Mutating a two-helix minibinder against a Thermoprotei DUF2250 protein, one variant at a time

The target is a DUF2250 domain-containing protein from Thermoprotei, a group of archaea. The "DUF" label means a domain of unknown function.

Target sequence: MKLNKRLLSTYLILYSIFGEKEFNIGEALDVLKLFSSRKIAIKDLKRLWKMGFLNRINNYSFKVVKPEKAFAKHLIEYISSRISRRIRSANIKGEVQLVGERIIVKLENPPPFSSQLIAFEKL

The binder is a 68-residue minibinder: two helices joined by a short loop.

Starting binder sequence: NKIEEKKAAIKRLANEMFDAYDKIDDALDNEGDKTEAGGITEEQAEVIHSAGKEHAKVKDELLALLNQ

In the starting pose, helix 1 of the binder lies along a mixed greasy and charged stretch of the target. Binder F18 packs against target L3, N4, K5 and L8, and Y21 sits on K2, H74, L75 and Y78. Three binder acids face target bases: D22 pairs with K2, D25 with K2 and R82, and D29 with R82. On helix 2, I40 covers target I83 and F120, I48 covers I79 and I118, and H55, K59 and L63 run along P67, E68, F71 and L75. Every structure and every effect below was computed, not measured, and nothing here has been confirmed at the bench. Each variant was built on the working design, meaning the best one so far.

The first variant was K59→F, late in helix 2. The lysine lay against target E68 and F71. The mutation rendered the binder much less potent at binding the target, by prediction, so the working design stayed as it was. F59 still touched E68 and F71 and added P67, and N15 gained an H-bond to target K5. The contacts don't explain a drop that large; losing a positive charge beside E68 may be part of it.

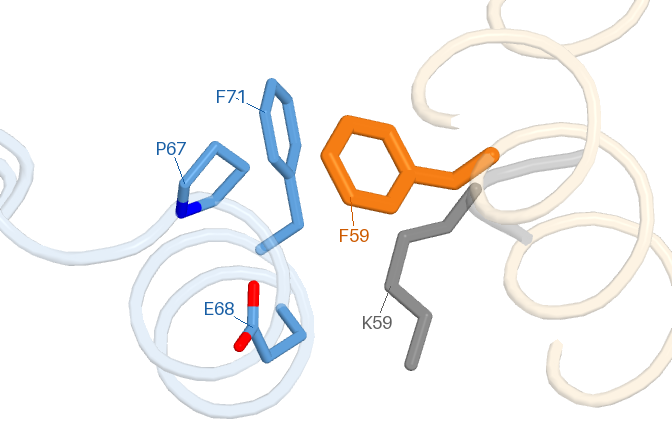
K59→F on the binder, with the old side chain in gray, the new one in orange and target residues P67, E68 and F71 in blue. These views use one predicted model apiece and draw its polar contacts as dashes; a bond that most other predictions lack is treated as absent in the text.

Next came F18→V/D25→F/L66→Y. F18 held target L3, N4, K5 and L8; D25 made salt bridges to K2 and R82 and an H-bond to Y78; L66, near the end of helix 2, only grazed L12. Predicted target affinity versus the working design: far lower, so nothing was carried forward. No reliable pose came out, so there are no new contacts to read. Phenylalanine can't replace an acid's charge opposite K2 and R82, which probably hurt, but the three mutations can't be separated.

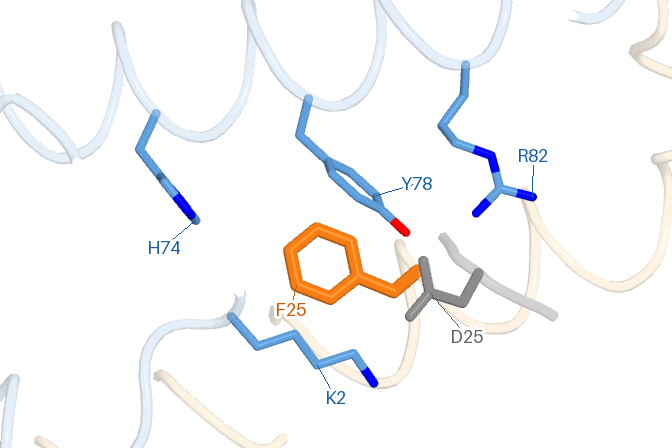
D25→F, drawn with target residues K2, H74, Y78 and R82.

The next variant, I40→N/H49→M/L63→K, was all on helix 2. I40 packed on target I83 and F120, H49 on Q116 and L117, and L63 on P67 and E68. With these in place, the binder appeared to underperform the working design by a wide margin, again only as a prediction, and the design was left unchanged. The pose was again unreliable. A polar asparagine is a poor match for I83 and F120, so it is one plausible culprit among three.

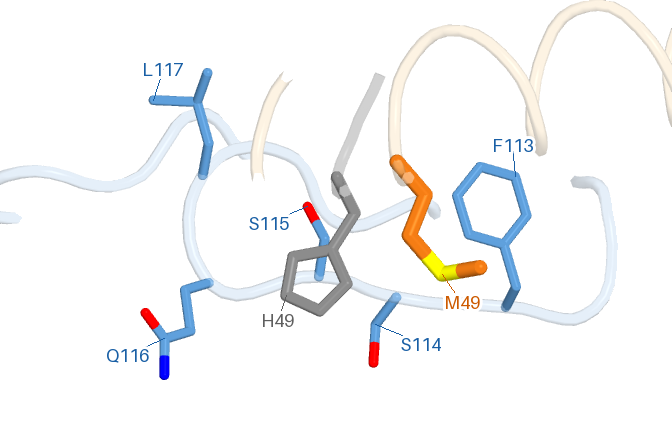
H49→M, drawn with target residues F113, S114, S115, Q116 and L117.

I40→L then tested the same helix 2 position alone, again starting from isoleucine on target I83 and F120. Compared with the working design, it was predicted to preserve affinity for the target, and the working design was kept. L40 touched the same two residues, while K59 elsewhere lost its packing on E68. Leucine and isoleucine are about equally large and greasy, which likely explains the tie.

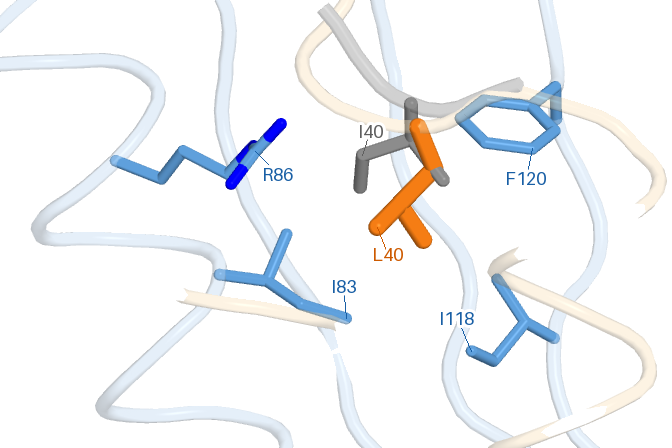
I40→L, drawn with target residues I83, R86, I118 and F120.

I24→A/D29→E/E46→R touched both helices. I24 packed on target I79, D29 made a salt bridge with R82, and E46 sat at the edge of S114 and S115. The consequence for complex formation with the target was a large predicted loss, and the mutations were dropped. The model gave no trustworthy pose. Alanine offers I79 much less greasy surface than isoleucine, while D29→E at least keeps its charge, but the blame can't be assigned within the set.

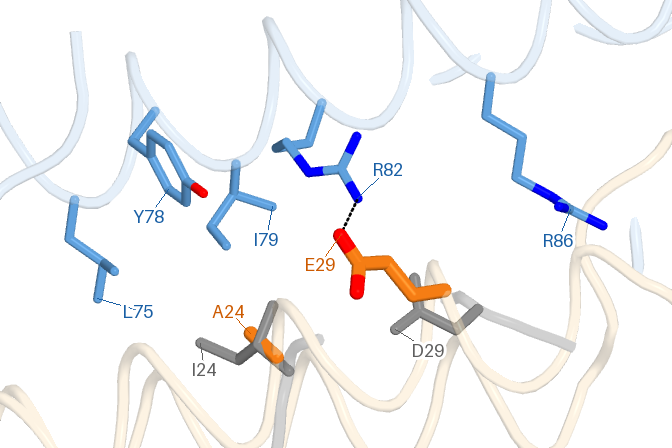
I24→A and D29→E, drawn with target residues L75, Y78, I79, R82 and R86.

D33→A is in the loop between the helices, where the aspartate made only slight contact with target R86. Against the target, the A33 form was predicted to perform on a par with the working design, which stayed in place. The alanine made the same slight contact with R86. An acid near an arginine sounds useful, but this one had no salt bridge to lose, which probably accounts for the result.

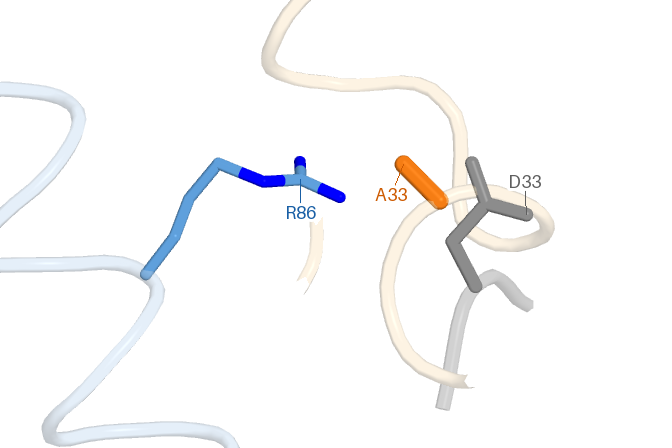
D33→A, drawn with target residue R86.

G39→F is at the start of helix 2. The glycine had no side chain to offer, but its backbone H-bonded to target R86. The mutation rendered the binder more potent at binding the target, by prediction, and F39 was carried into the working design. The backbone H-bond remained, and the new ring packed on R86, I87, I92, L107 and F120. Nearby, K34 reached A90, and E36 packed on L107 and used its side chain to H-bond the backbone of E108. The likely reason is that a large aromatic now covers greasy target surface the glycine left bare.

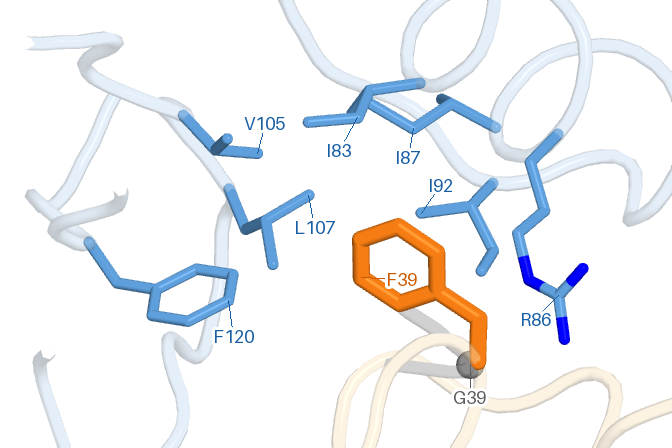
G39→F, drawn with target residues I83, R86, I87, I92, V105, L107 and F120.

K59→F was then repeated on the F39 background, where K59 packed on target F71 alone. Predicted target affinity versus the working design: much lower, so the lysine stayed. F59 contacted P67, E68 and F71, as it had before, while on helix 1 Y21 lost L75 and D25 lost its packing on Y78. Those losses may contribute, though the local contacts alone would have suggested an improvement.

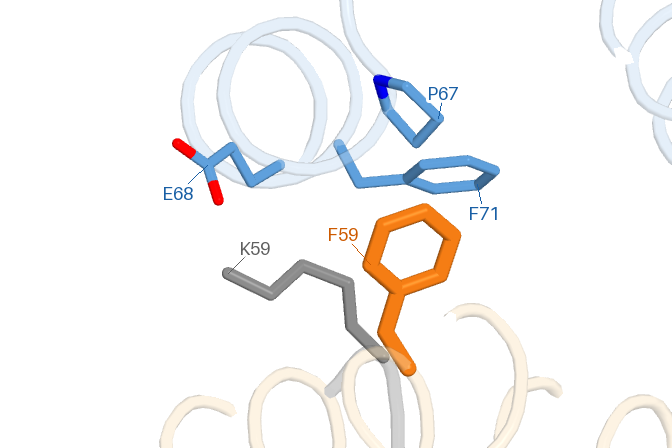
K59→F on the F39 background, drawn with target residues P67, E68 and F71.

G38→L/E42→L/I48→G changed three helix 2 positions. G38 had no steady target contact, E42 packed on target F113, and I48 packed on I79 and I118. With all three in place, the binder appeared to underperform the working design badly, in prediction, and none was kept. No dependable pose was produced. Glycine strips the side chain from position 48 and tends to loosen helices, so I48→G is a reasonable suspect, though not an isolated one.

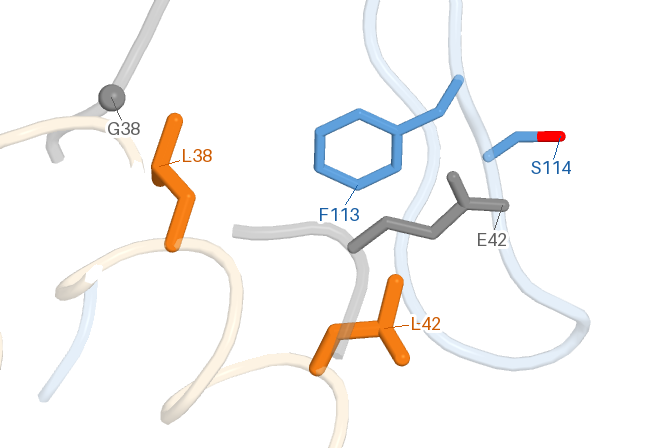
G38→L and E42→L, with the variant laid onto the earlier design's pose and target residues F113 and S114 drawn.

L28→A/D29→N/E46→F came next. L28, near the end of helix 1, packed on target R82 and H-bonded R86 through its backbone; D29 made a salt bridge with R82; E46 sat lightly against S115. Compared with the working design, the set was predicted to reduce affinity for the target, clearly though not drastically, and it was not adopted. A28 kept both of its contacts, F46 packed on F113, and N29 only brushed R82 and R86. E36 also lost L107 and E108, and Y21 lost L75, while I24, I40 and E42 each picked up a contact. Neutral asparagine can't form the salt bridge to R82, which is the likeliest cost visible here.

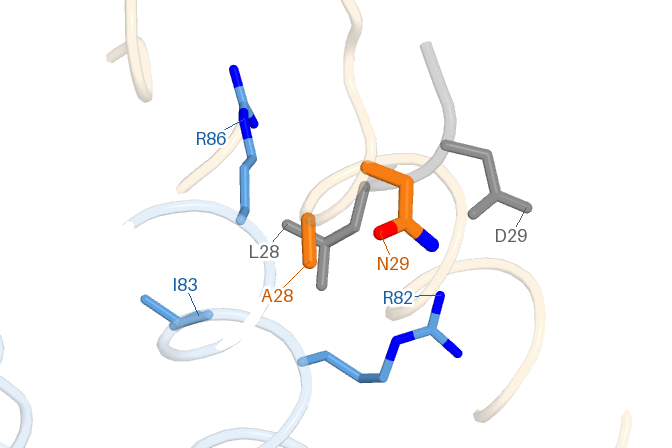
L28→A and D29→N, drawn with target residues R82, I83 and R86.

G38→L/E42→L/K59→F returned to three helix 2 positions. G38 still had no steady contact, E42 packed on target F113, and K59 packed on F71. The consequence for complex formation with the target was a predicted gain, and all three mutations went into the working design. The pose shifted. L38 packed on P111, F113 and F120; L42 on F113, S114, S115 and F120; and F59 now met L12 and Y15. K34 reached I92, and T35 and F39 both reached F113, while Y21 lost L3, D25 lost its packing on Y78 and L28 lost its backbone H-bond to R86. The two leucines probably help by giving F113 and F120 greasy partners, but the mutations came as a set, so none can claim the gain.

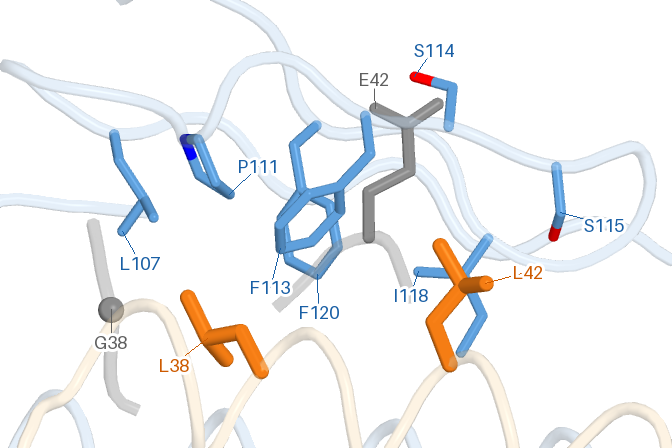
G38→L and E42→L, with the old binder laid onto the new pose and target residues L107, P111, F113, S114, S115, I118 and F120 drawn.

L42→A then trimmed one of those leucines, which was packing on target F113, S114, S115 and F120. Against the target, the A42 form was predicted to perform far worse than the working design, so L42 stayed. A42 kept only F113. T35 and L38 both lost F113, and D22 lost its salt bridge with K2. Alanine is probably just too small to cover this patch.

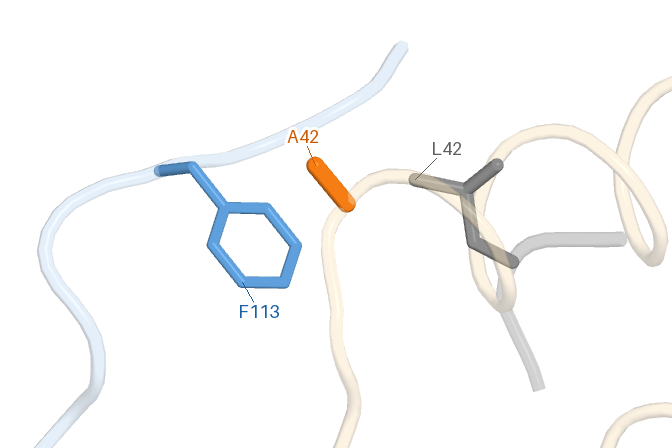
L42→A, with the old binder laid onto the new pose and target residue F113 drawn.

D60→L is late in helix 2, where the aspartate H-bonded to target Y15. The mutation rendered the binder much less potent at binding the target, by prediction, and was not kept. L60 packed on Y15 and S16 but couldn't replace the H-bond, the likeliest reason for the drop. Elsewhere, Y21 swapped L75 for L3 and an H-bond to H74, T41 gained I79, L42 lost F120 and H55 lost L12.

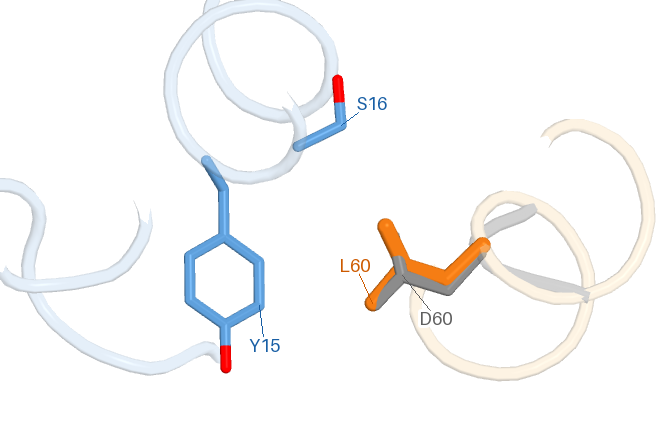
D60→L, with the old binder laid onto the new pose and target residues Y15 and S16 drawn.

F39→L/A56→I/L63→F was another helix 2 set. In the shifted pose F39 packed on target F113, A56 on P67 and E68, and L63 on Y15 and S16. Predicted target affinity versus the working design: lower, by a clear but not extreme margin, so all three were left out. L39 kept F113, I56 packed on P67 and F71, and F63 on S16 and I17. N15, M17 and L28 gained contacts, but K53 lost E68 and H55 lost both L12 and F71. The extra bulk at 56 and 63 may have disturbed those neighbors, though the set doesn't show which mutation mattered.

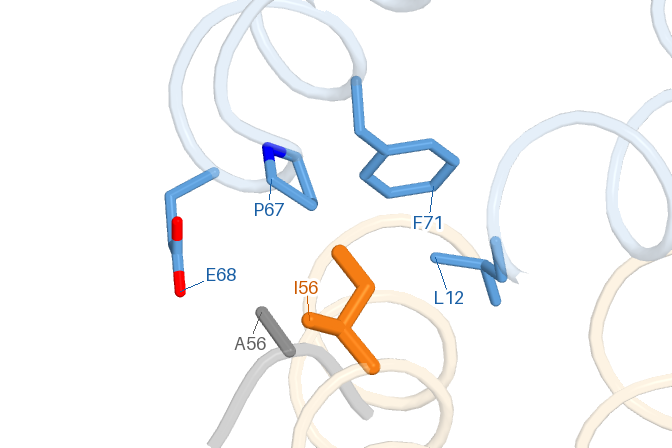
A56→I, drawn with target residues L12, P67, E68 and F71.

D22→E/L28→D/L38→V spanned both helices. D22 made a salt bridge with target K2, L28 packed on R82, and L38 covered P111, F113 and F120. With these in place, the binder appeared to underperform the working design by a wide margin, as predicted, and the design didn't change. There was no reliable pose to inspect. D22→E keeps the charge, whereas valine offers less greasy surface than leucine at 38, so that swap may have hurt; the set can't confirm it.

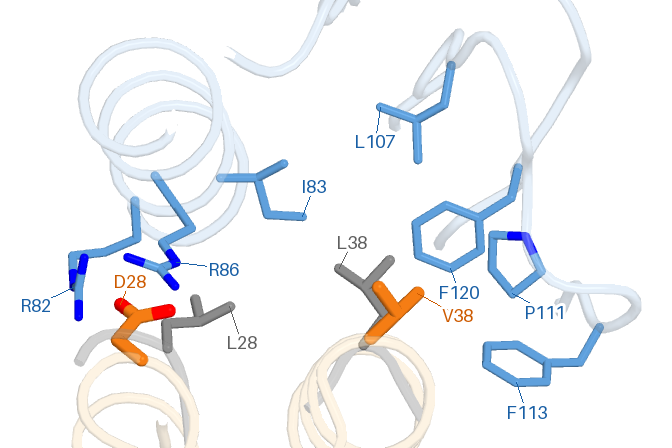
L28→D and L38→V, with the variant laid onto the earlier design's pose and target residues R82, I83, R86, L107, P111, F113 and F120 drawn.

M17→Y is on helix 1, where the methionine made only light contact with target F71. Compared with the working design, it was predicted to reduce affinity for the target sharply, and M17 was retained. Y17 packed on L3 and F71, and Y21 gained an H-bond to H74, while K53 lost E68. That is more contact on balance, so the contacts don't explain the drop.

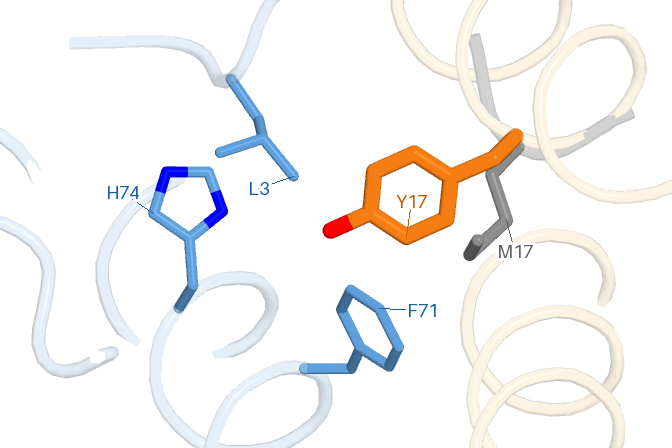
M17→Y, drawn with target residues L3, F71 and H74.

That leaves the design carrying G38→L/G39→F/E42→L/K59→F as the overall best, predicted to bind far better than the starting binder.

Final binder sequence: NKIEEKKAAIKRLANEMFDAYDKIDDALDNEGDKTEALFITLEQAEVIHSAGKEHAKVFDELLALLNQ

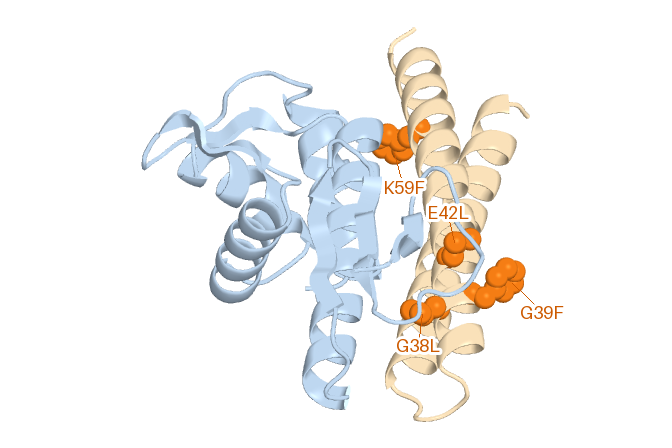
The whole final complex, with the target in pale blue, the binder in pale orange and the side chains that differ from the start as orange spheres.

So what does this target want from a binder? The predictions favor large greasy side chains at the start of helix 2, facing target P111, F113 and F120. Phenylalanine at 39 helped on its own, and leucine at 42 could not be cut to alanine. Leucine at 38 arrived as part of a winning set, so its own share is unknown. Position 40 also suits a greasy residue, with leucine as good as isoleucine.

On helix 1, the design keeps acids at 22, 25 and 29 facing target K2 and R82, and F18 and Y21 on the neighboring greasy and aromatic residues. Sets that changed D25 or D29 all lost ground, which fits a need for negative charge without proving it. Keep M17 as well: tyrosine there was costly for no visible reason.

Late in helix 2, D60 should stay polar for its H-bond to Y15. Position 59 depends on its surroundings: phenylalanine failed twice by itself, yet belonged to the set that won once 38 and 42 were leucine. Keeping A56 small and L63 as leucine looks sensible, though those were only tested in sets. The loop's D33 seems free to change. Above all, more contacts didn't reliably mean a better prediction, so judge a mutation by what it does to the whole interface.